Editing a minibinder against a bacterial MerR family transcriptional regulator

The target was a bacterial MerR family transcriptional regulator, with this sequence: MTQTLTQTPPQSLDGEAHQQTAAGEQDTEQDTAYDIAEVAALTGLTPHTLRYYERAGLVRSPRRDATGRRRYDDRDLSWLRFLTRLRSTGMPIRVVRDYVELCWAGDGNEAERLEILEAHRDVLRERLAQAQHDLEHIDLKIALYRKALP

The starting minibinder was: SEEEKKEEAKEEAIDNMVIAFYLAIEGDIPEKYKEEFDEIFDEYLNKGDAKAFVKAMKKAMKKHPEVYEALKDEFEAFKEELEEKLGMDLSDLD

All structures and binding changes here were predicted by computation, and none was confirmed by measurement.

The first step was E11Y+E26Q. Binder Glu11 had packed against target His48 and formed a salt bridge with Arg51, while binder Glu26 paired with target Arg97. The computed result was weaker binding, so the starting sequence remained the working design. Tyr11 found no stable contact, and Gln26 reached Arg97 through a hydrogen bond alone. Giving up two charge pairs probably explained the loss.

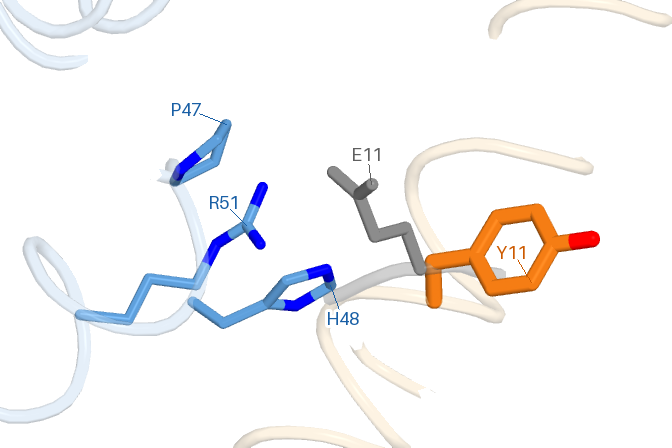
E11Y near target Pro47, His48 and Arg51, with the old side chain gray, the new one orange and target residues blue. Only one of the repeated predictions is pictured each time, with dashes for its possible hydrogen bonds; a bond that most other predictions lack is treated as absent in the text.

E11K+L45M again replaced Glu11, along with binder Leu45, which lay against target His48, Thr49 and Tyr52 and made backbone hydrogen bonds to Thr46 and Thr49. The binding outlook was strongly negative. Lys11 held nothing steadily, Met45 lost the His48 packing and the Thr49 bond, and binder Glu8 lost its salt bridge to target Arg69. A positive charge near Arg51 and a poorer fit at 45 could both have contributed.

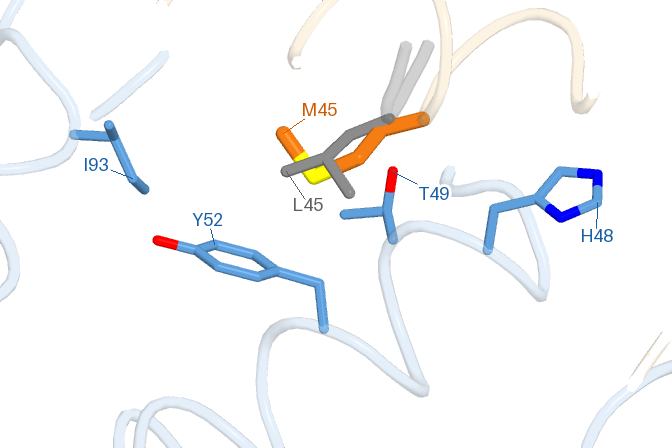
L45M beside target His48, Thr49, Tyr52 and Ile93.

Next came I19Y+E35N. Binder Ile19 had rested on target Arg51, Tyr52 and Arg55, and binder Glu35 had no lasting contact. With these edits, the binder was predicted to hold the target about as firmly, and they were not kept. Tyr19 added hydrogen bonds to the target backbone at His48 and Tyr52, and Asn35 bonded to target Arg94. Binder Asp15 stopped packing on Arg51, which may have offset those gains.

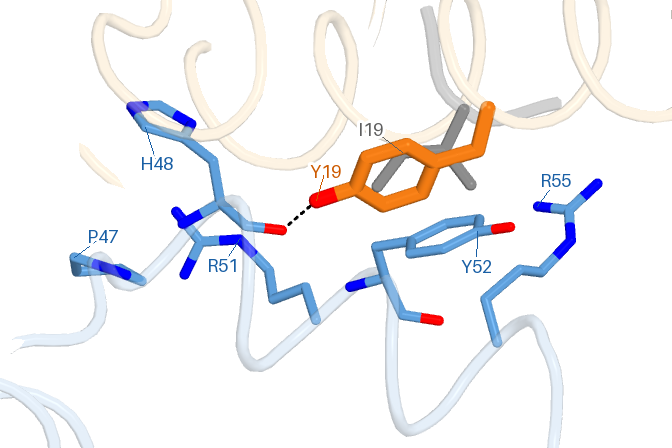
I19Y among target His48, Arg51, Tyr52 and Arg55.

A9L+E12L+D38E+L45V changed the binder's noncontacting Ala9, its Glu12 (paired with target Arg51 and Arg70), its Asp38 (paired with target Arg94) and Leu45. This binder was expected to stick far worse than the working design. No reliable complex emerged, so there were no new contacts to read. Removing the acid at 12 and shortening Leu45 were plausible causes.

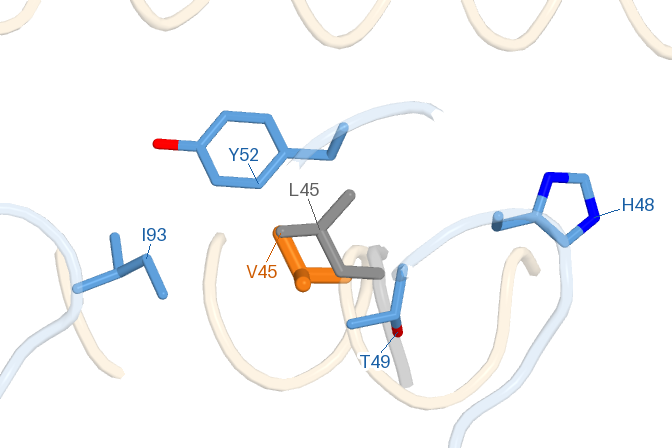
L45V beside target His48, Thr49, Tyr52 and Ile93.

In D15V+N46H, binder Asp15 had hydrogen bonded to target His48, formed a salt bridge with Arg51 and packed on both, whereas binder Asn46 only grazed target Thr46. Predicted binding was much worse than the working design's. The binder could not be placed with confidence. Valine can make neither of aspartate's polar interactions, so I would suspect that edit first.

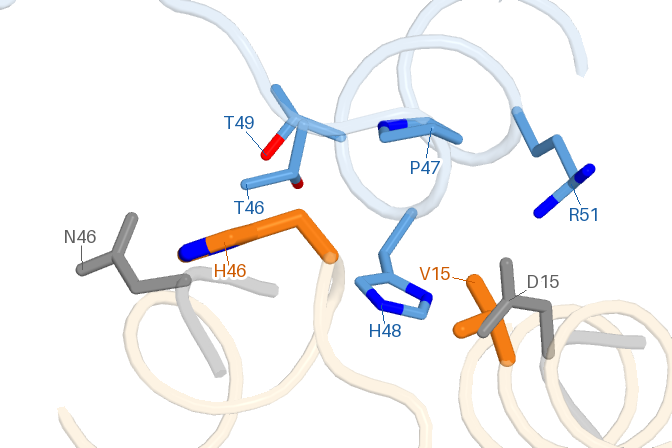
D15V+N46H laid onto the earlier design's pose, near target Thr46, His48 and Arg51.

The following step, E12D+E35D+D38E+F41L, changed the lengths of three binder acids: Glu12 at target Arg51 and Arg70, the unengaged Glu35, and Asp38 at target Arg94. It also replaced binder Phe41, which packed on target Tyr52. Binding was computed to be tighter, and this became the working design.

Asp12 and Leu41 preserved the old contacts, and Asp35 gained a salt bridge to Arg94. The longer Glu38 kept its own bridge, packed on target Ile93 and hydrogen bonded to the backbone of Ile93 and Arg94. Binder Leu23 also picked up target Ala56. A better fit around Arg94 was a likely reason, although no edit was tested alone.

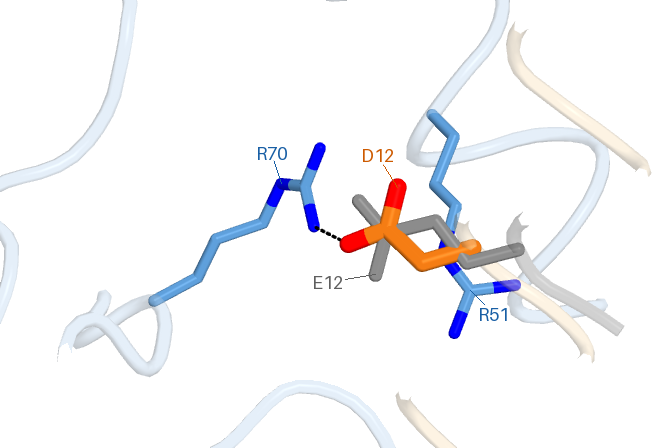
E12D next to target Arg51 and Arg70.

D35W+G48H replaced binder Asp35, now paired with target Arg94, and binder Gly48, a loop residue that just brushed target His48. The outlook for binding was sharply negative. The prediction gave no dependable arrangement. Tryptophan removed a charge, and histidine may have crowded or strained a loop suited to glycine.

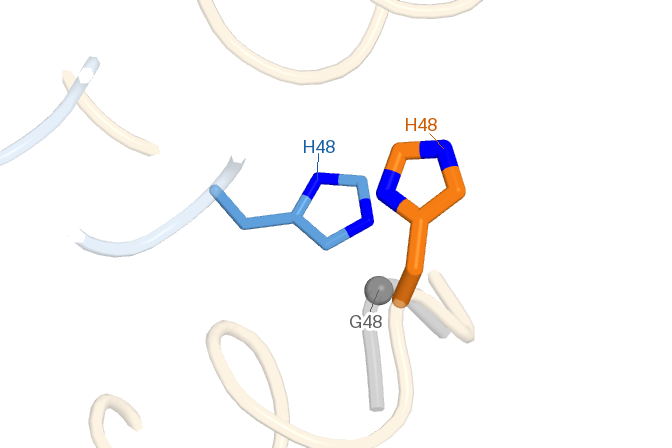
Binder edit G48H near the target's His48.

D15Q+Y44T altered binder Asp15, with its hold on target His48 and Arg51, and binder Tyr44, which scarcely reached His48. The modelled binder held the target much less firmly. Its position was too uncertain to assign contacts. Glutamine can hydrogen bond but lacks the charge for Arg51, and losing Tyr44 may also have disturbed the binder's own packing.

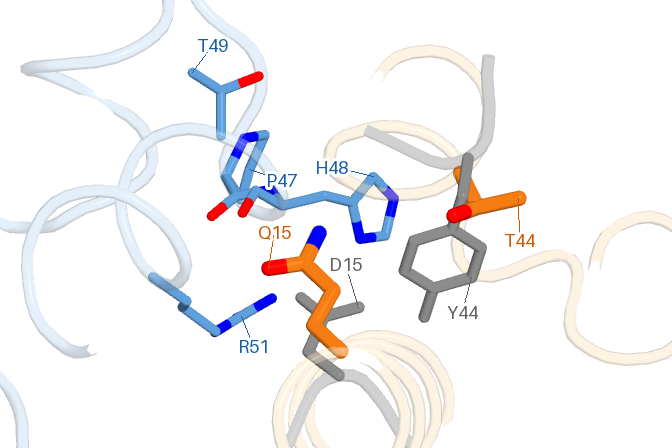
D15Q+Y44T laid onto the earlier design's pose, near target His48, Thr49 and Arg51.

I19M+D35E+L41E+N46D involved binder Ile19 on target Arg51, Tyr52 and Arg55, Asp35 on target Arg94, Leu41 on target Tyr52, and the peripheral Asn46. The variant was predicted to stick far worse than the working design. No trustworthy binding geometry was found. Putting a charge where leucine had covered an aromatic ring was one possible cause.

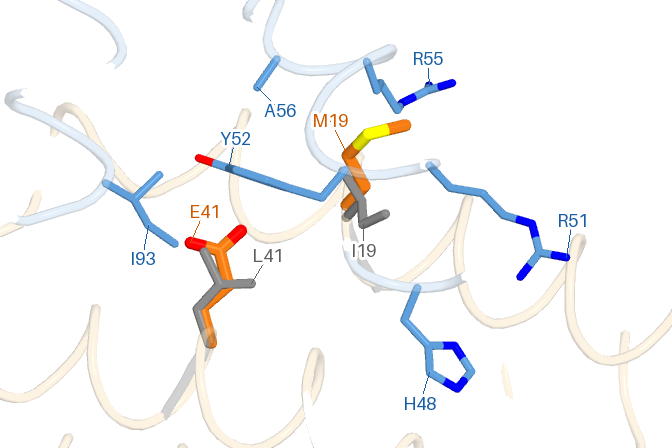
I19M+L41E laid onto the earlier design's pose, near target Arg51, Tyr52, Arg55 and Ile93.

E11D+D15H changed two binder acids that both contacted target His48 and Arg51. Expected binding fell well below that of the working design. Asp11 kept its salt bridge but left His48, while His15 packed on both residues and bonded to the His48 backbone without a salt bridge. Binder Asp12 lost its packing on Arg51 and its bridge to target Arg70, and binder Ile19 came off Arg51. Small gains elsewhere apparently could not repay that disruption.

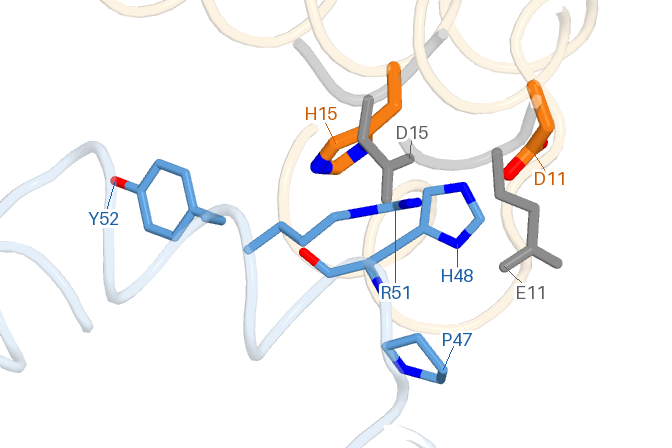
E11D+D15H near target Pro47, His48, Arg51 and Tyr52.

D35M+E38Y replaced two binder acids paired with target Arg94, of which Glu38 also bonded to the nearby target backbone. The calculation gave much weaker binding. Met35 packed on target Pro92, and Tyr38 lay on Ile93 and Arg94 and hydrogen bonded to Arg97. These contacts seemed a poor substitute for the lost salt bridges and backbone bonds.

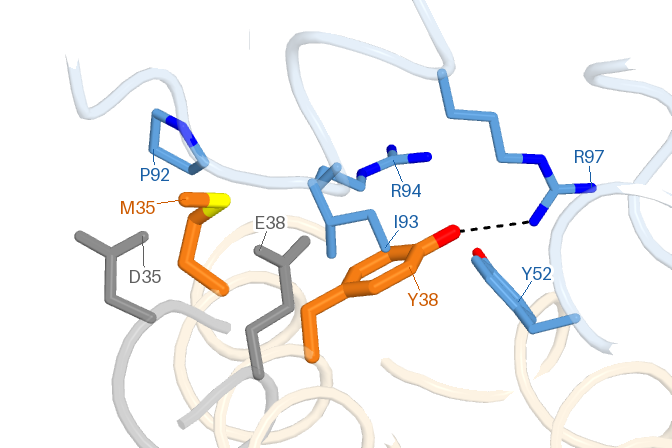
D35M+E38Y near target Pro92, Ile93, Arg94 and Arg97.

D12Q+L23D+E38K+G48T acted on binder Asp12 (at target Arg51 and Arg70), Leu23 (on target Arg55 and Ala56), Glu38 (at target Ile93 and Arg94) and loop Gly48. The binding forecast was very unfavorable. The complex was not reliably resolved. Lysine facing Arg94 would be expected to repel it, but any of the edits could have hurt.

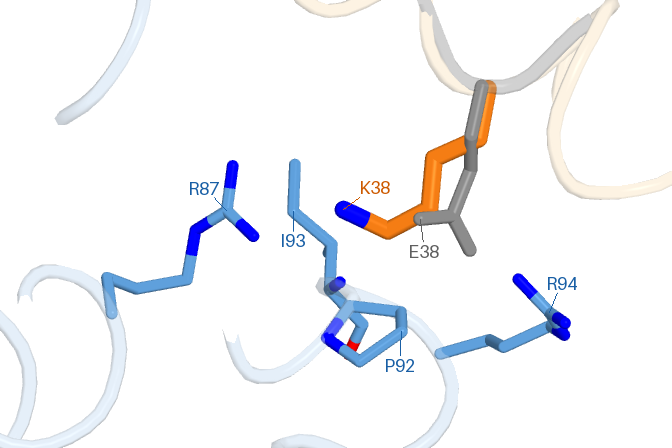
E38K laid onto the earlier design's pose, near target Arg87, Pro92, Ile93 and Arg94.

K5E+I19S changed binder Lys5, which skimmed target Thr67 and Arg69, and Ile19, which packed on target Arg51, Tyr52 and Arg55. The binder was predicted to hold the target more firmly, and both edits entered the working design. Glu5 still hardly touched Arg69, and Ser19 kept only Tyr52 and Arg55. Binder Leu23 gained target Tyr52, and Glu38 shifted its packing from target Arg94 to Pro92. The contacts did not clearly explain the gain, though a more negative binder or a slight resettling might have helped.

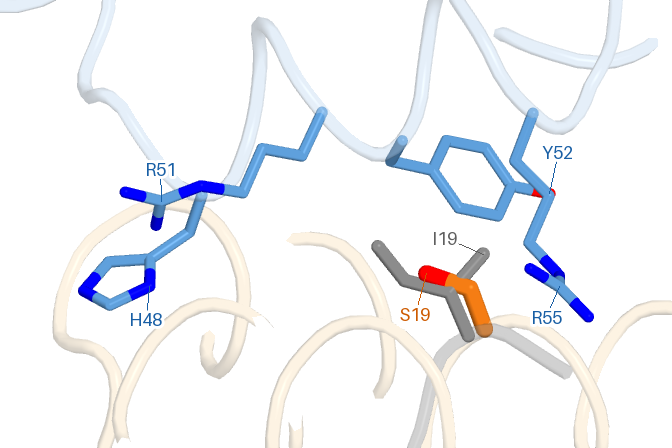
I19S among target His48, Arg51, Tyr52 and Arg55.

S1Y+D15L+E26Q+G48L replaced the binder's noncontacting Ser1, Asp15 at target His48 and Arg51, Glu26 at target Arg97, and the marginally contacting Gly48. This variant was modelled as sticking far worse than the working design. No convincing placement came out, perhaps because two arginines lost acidic partners together.

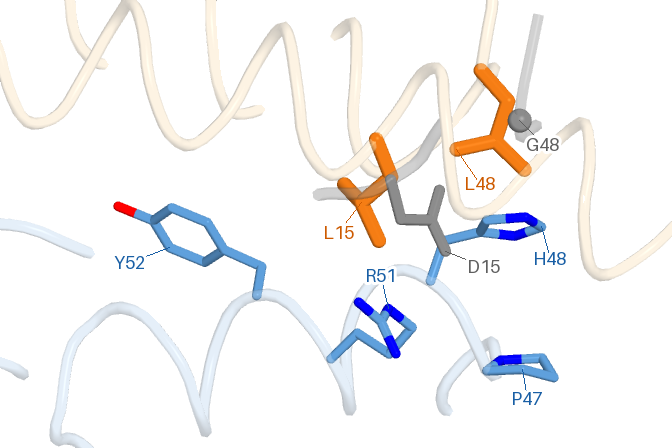
D15L+G48L near target Pro47, His48, Arg51 and Tyr52.

E8Q+D15L+E26D+D42E changed binder acids paired with target Arg69, Arg51, Arg97 and Arg87, respectively. Predicted binding was much poorer than the working design's. Asp26 and Glu42 kept their salt bridges, but Gln8 disengaged and Leu15 merely packed on target His48 and Arg51. Binder Glu11 and Asp12 also lost their bridges to Arg51 and Arg70, and Leu45 its bond to target Thr49. That pointed toward the two neutralizing edits.

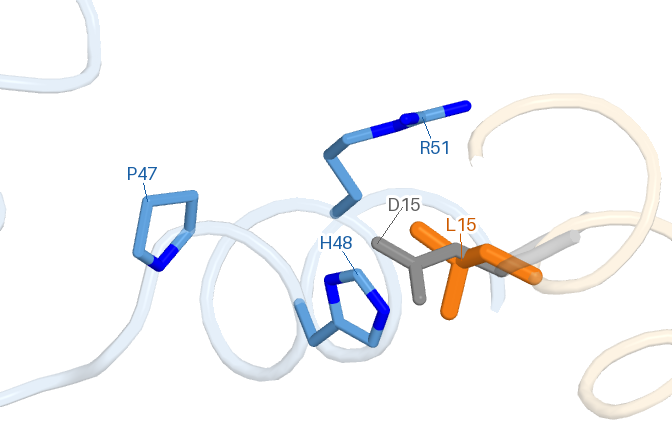
D15L near target Pro47, His48 and Arg51.

E5R+D12N+D15A+E38Q altered binder Glu5, at the fringe of target Arg69, along with Asp12, Asp15 and Glu38, which paired with target Arg70, Arg51 and Arg94. Computed binding was far weaker. The model settled on no credible complex, probably because so much negative charge was withdrawn from a positive surface.

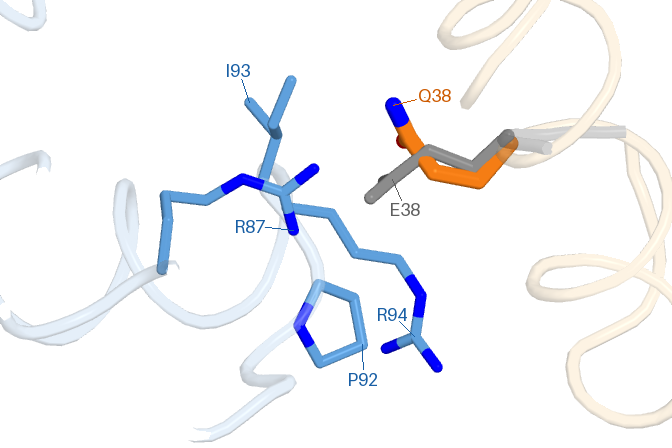
E38Q near target Arg87, Pro92, Ile93 and Arg94.

E5R+L41D changed the same fringe Glu5 and binder Leu41, which lay on target Tyr52. The binding outlook was heavily negative. Again the binder's placement was uncertain. Arg5 may have repelled target Arg69, and aspartate was probably a poor neighbor for the tyrosine ring.

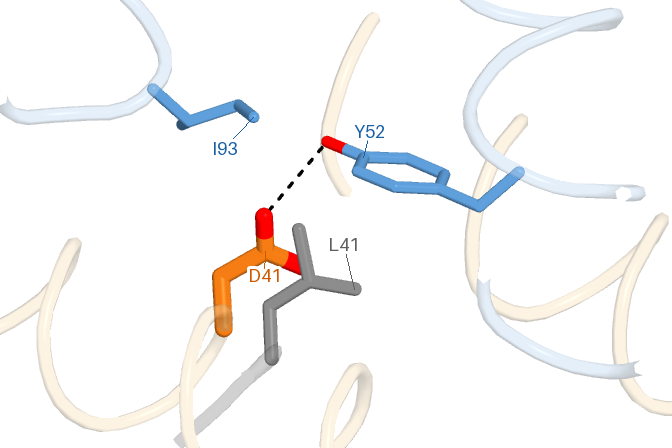
L41D near target Tyr52 and Ile93.

The best design overall carried K5E+E12D+I19S+E35D+D38E+F41L and was predicted to bind better than the start, with a confidently modelled interface. Its sequence was: SEEEEKEEAKEDAIDNMVSAFYLAIEGDIPEKYKDEFEEILDEYLNKGDAKAFVKAMKKAMKKHPEVYEALKDEFEAFKEELEEKLGMDLSDLD

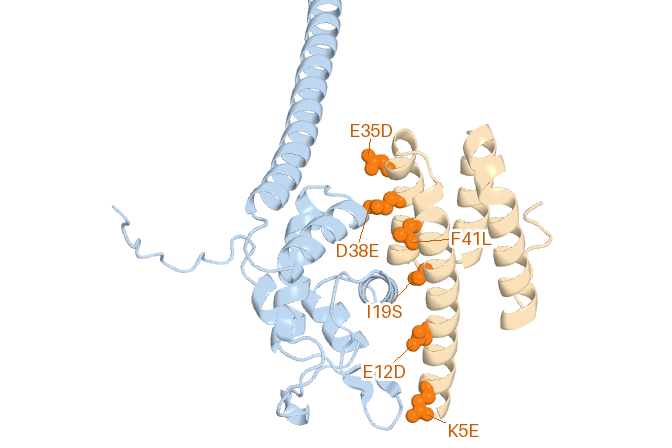
The final complex, with the target pale blue, the binder pale orange and side chains differing from the start as orange spheres.

The predictions favored acids facing this target's arginines. On the binder's first helix, Glu8 met Arg69, Glu11 and Asp15 met Arg51, Asp12 met Arg70, and Glu26 met Arg97. On its second, Glu31, Asp35 and Glu38 surrounded Arg94, and Asp42 met Arg87. Every variant lacking Asp15 fared far worse, though each carried other edits too.

Around target Tyr52, the predictions favored uncharged side chains: binder leucines at 23, 41 and 45, and serine at 19, where tyrosine also appeared tolerated. With the caveat that edits always came in groups, they argued against neutralizing or reversing the paired acids, putting an acid at 41, or replacing binder Leu45 or Gly48.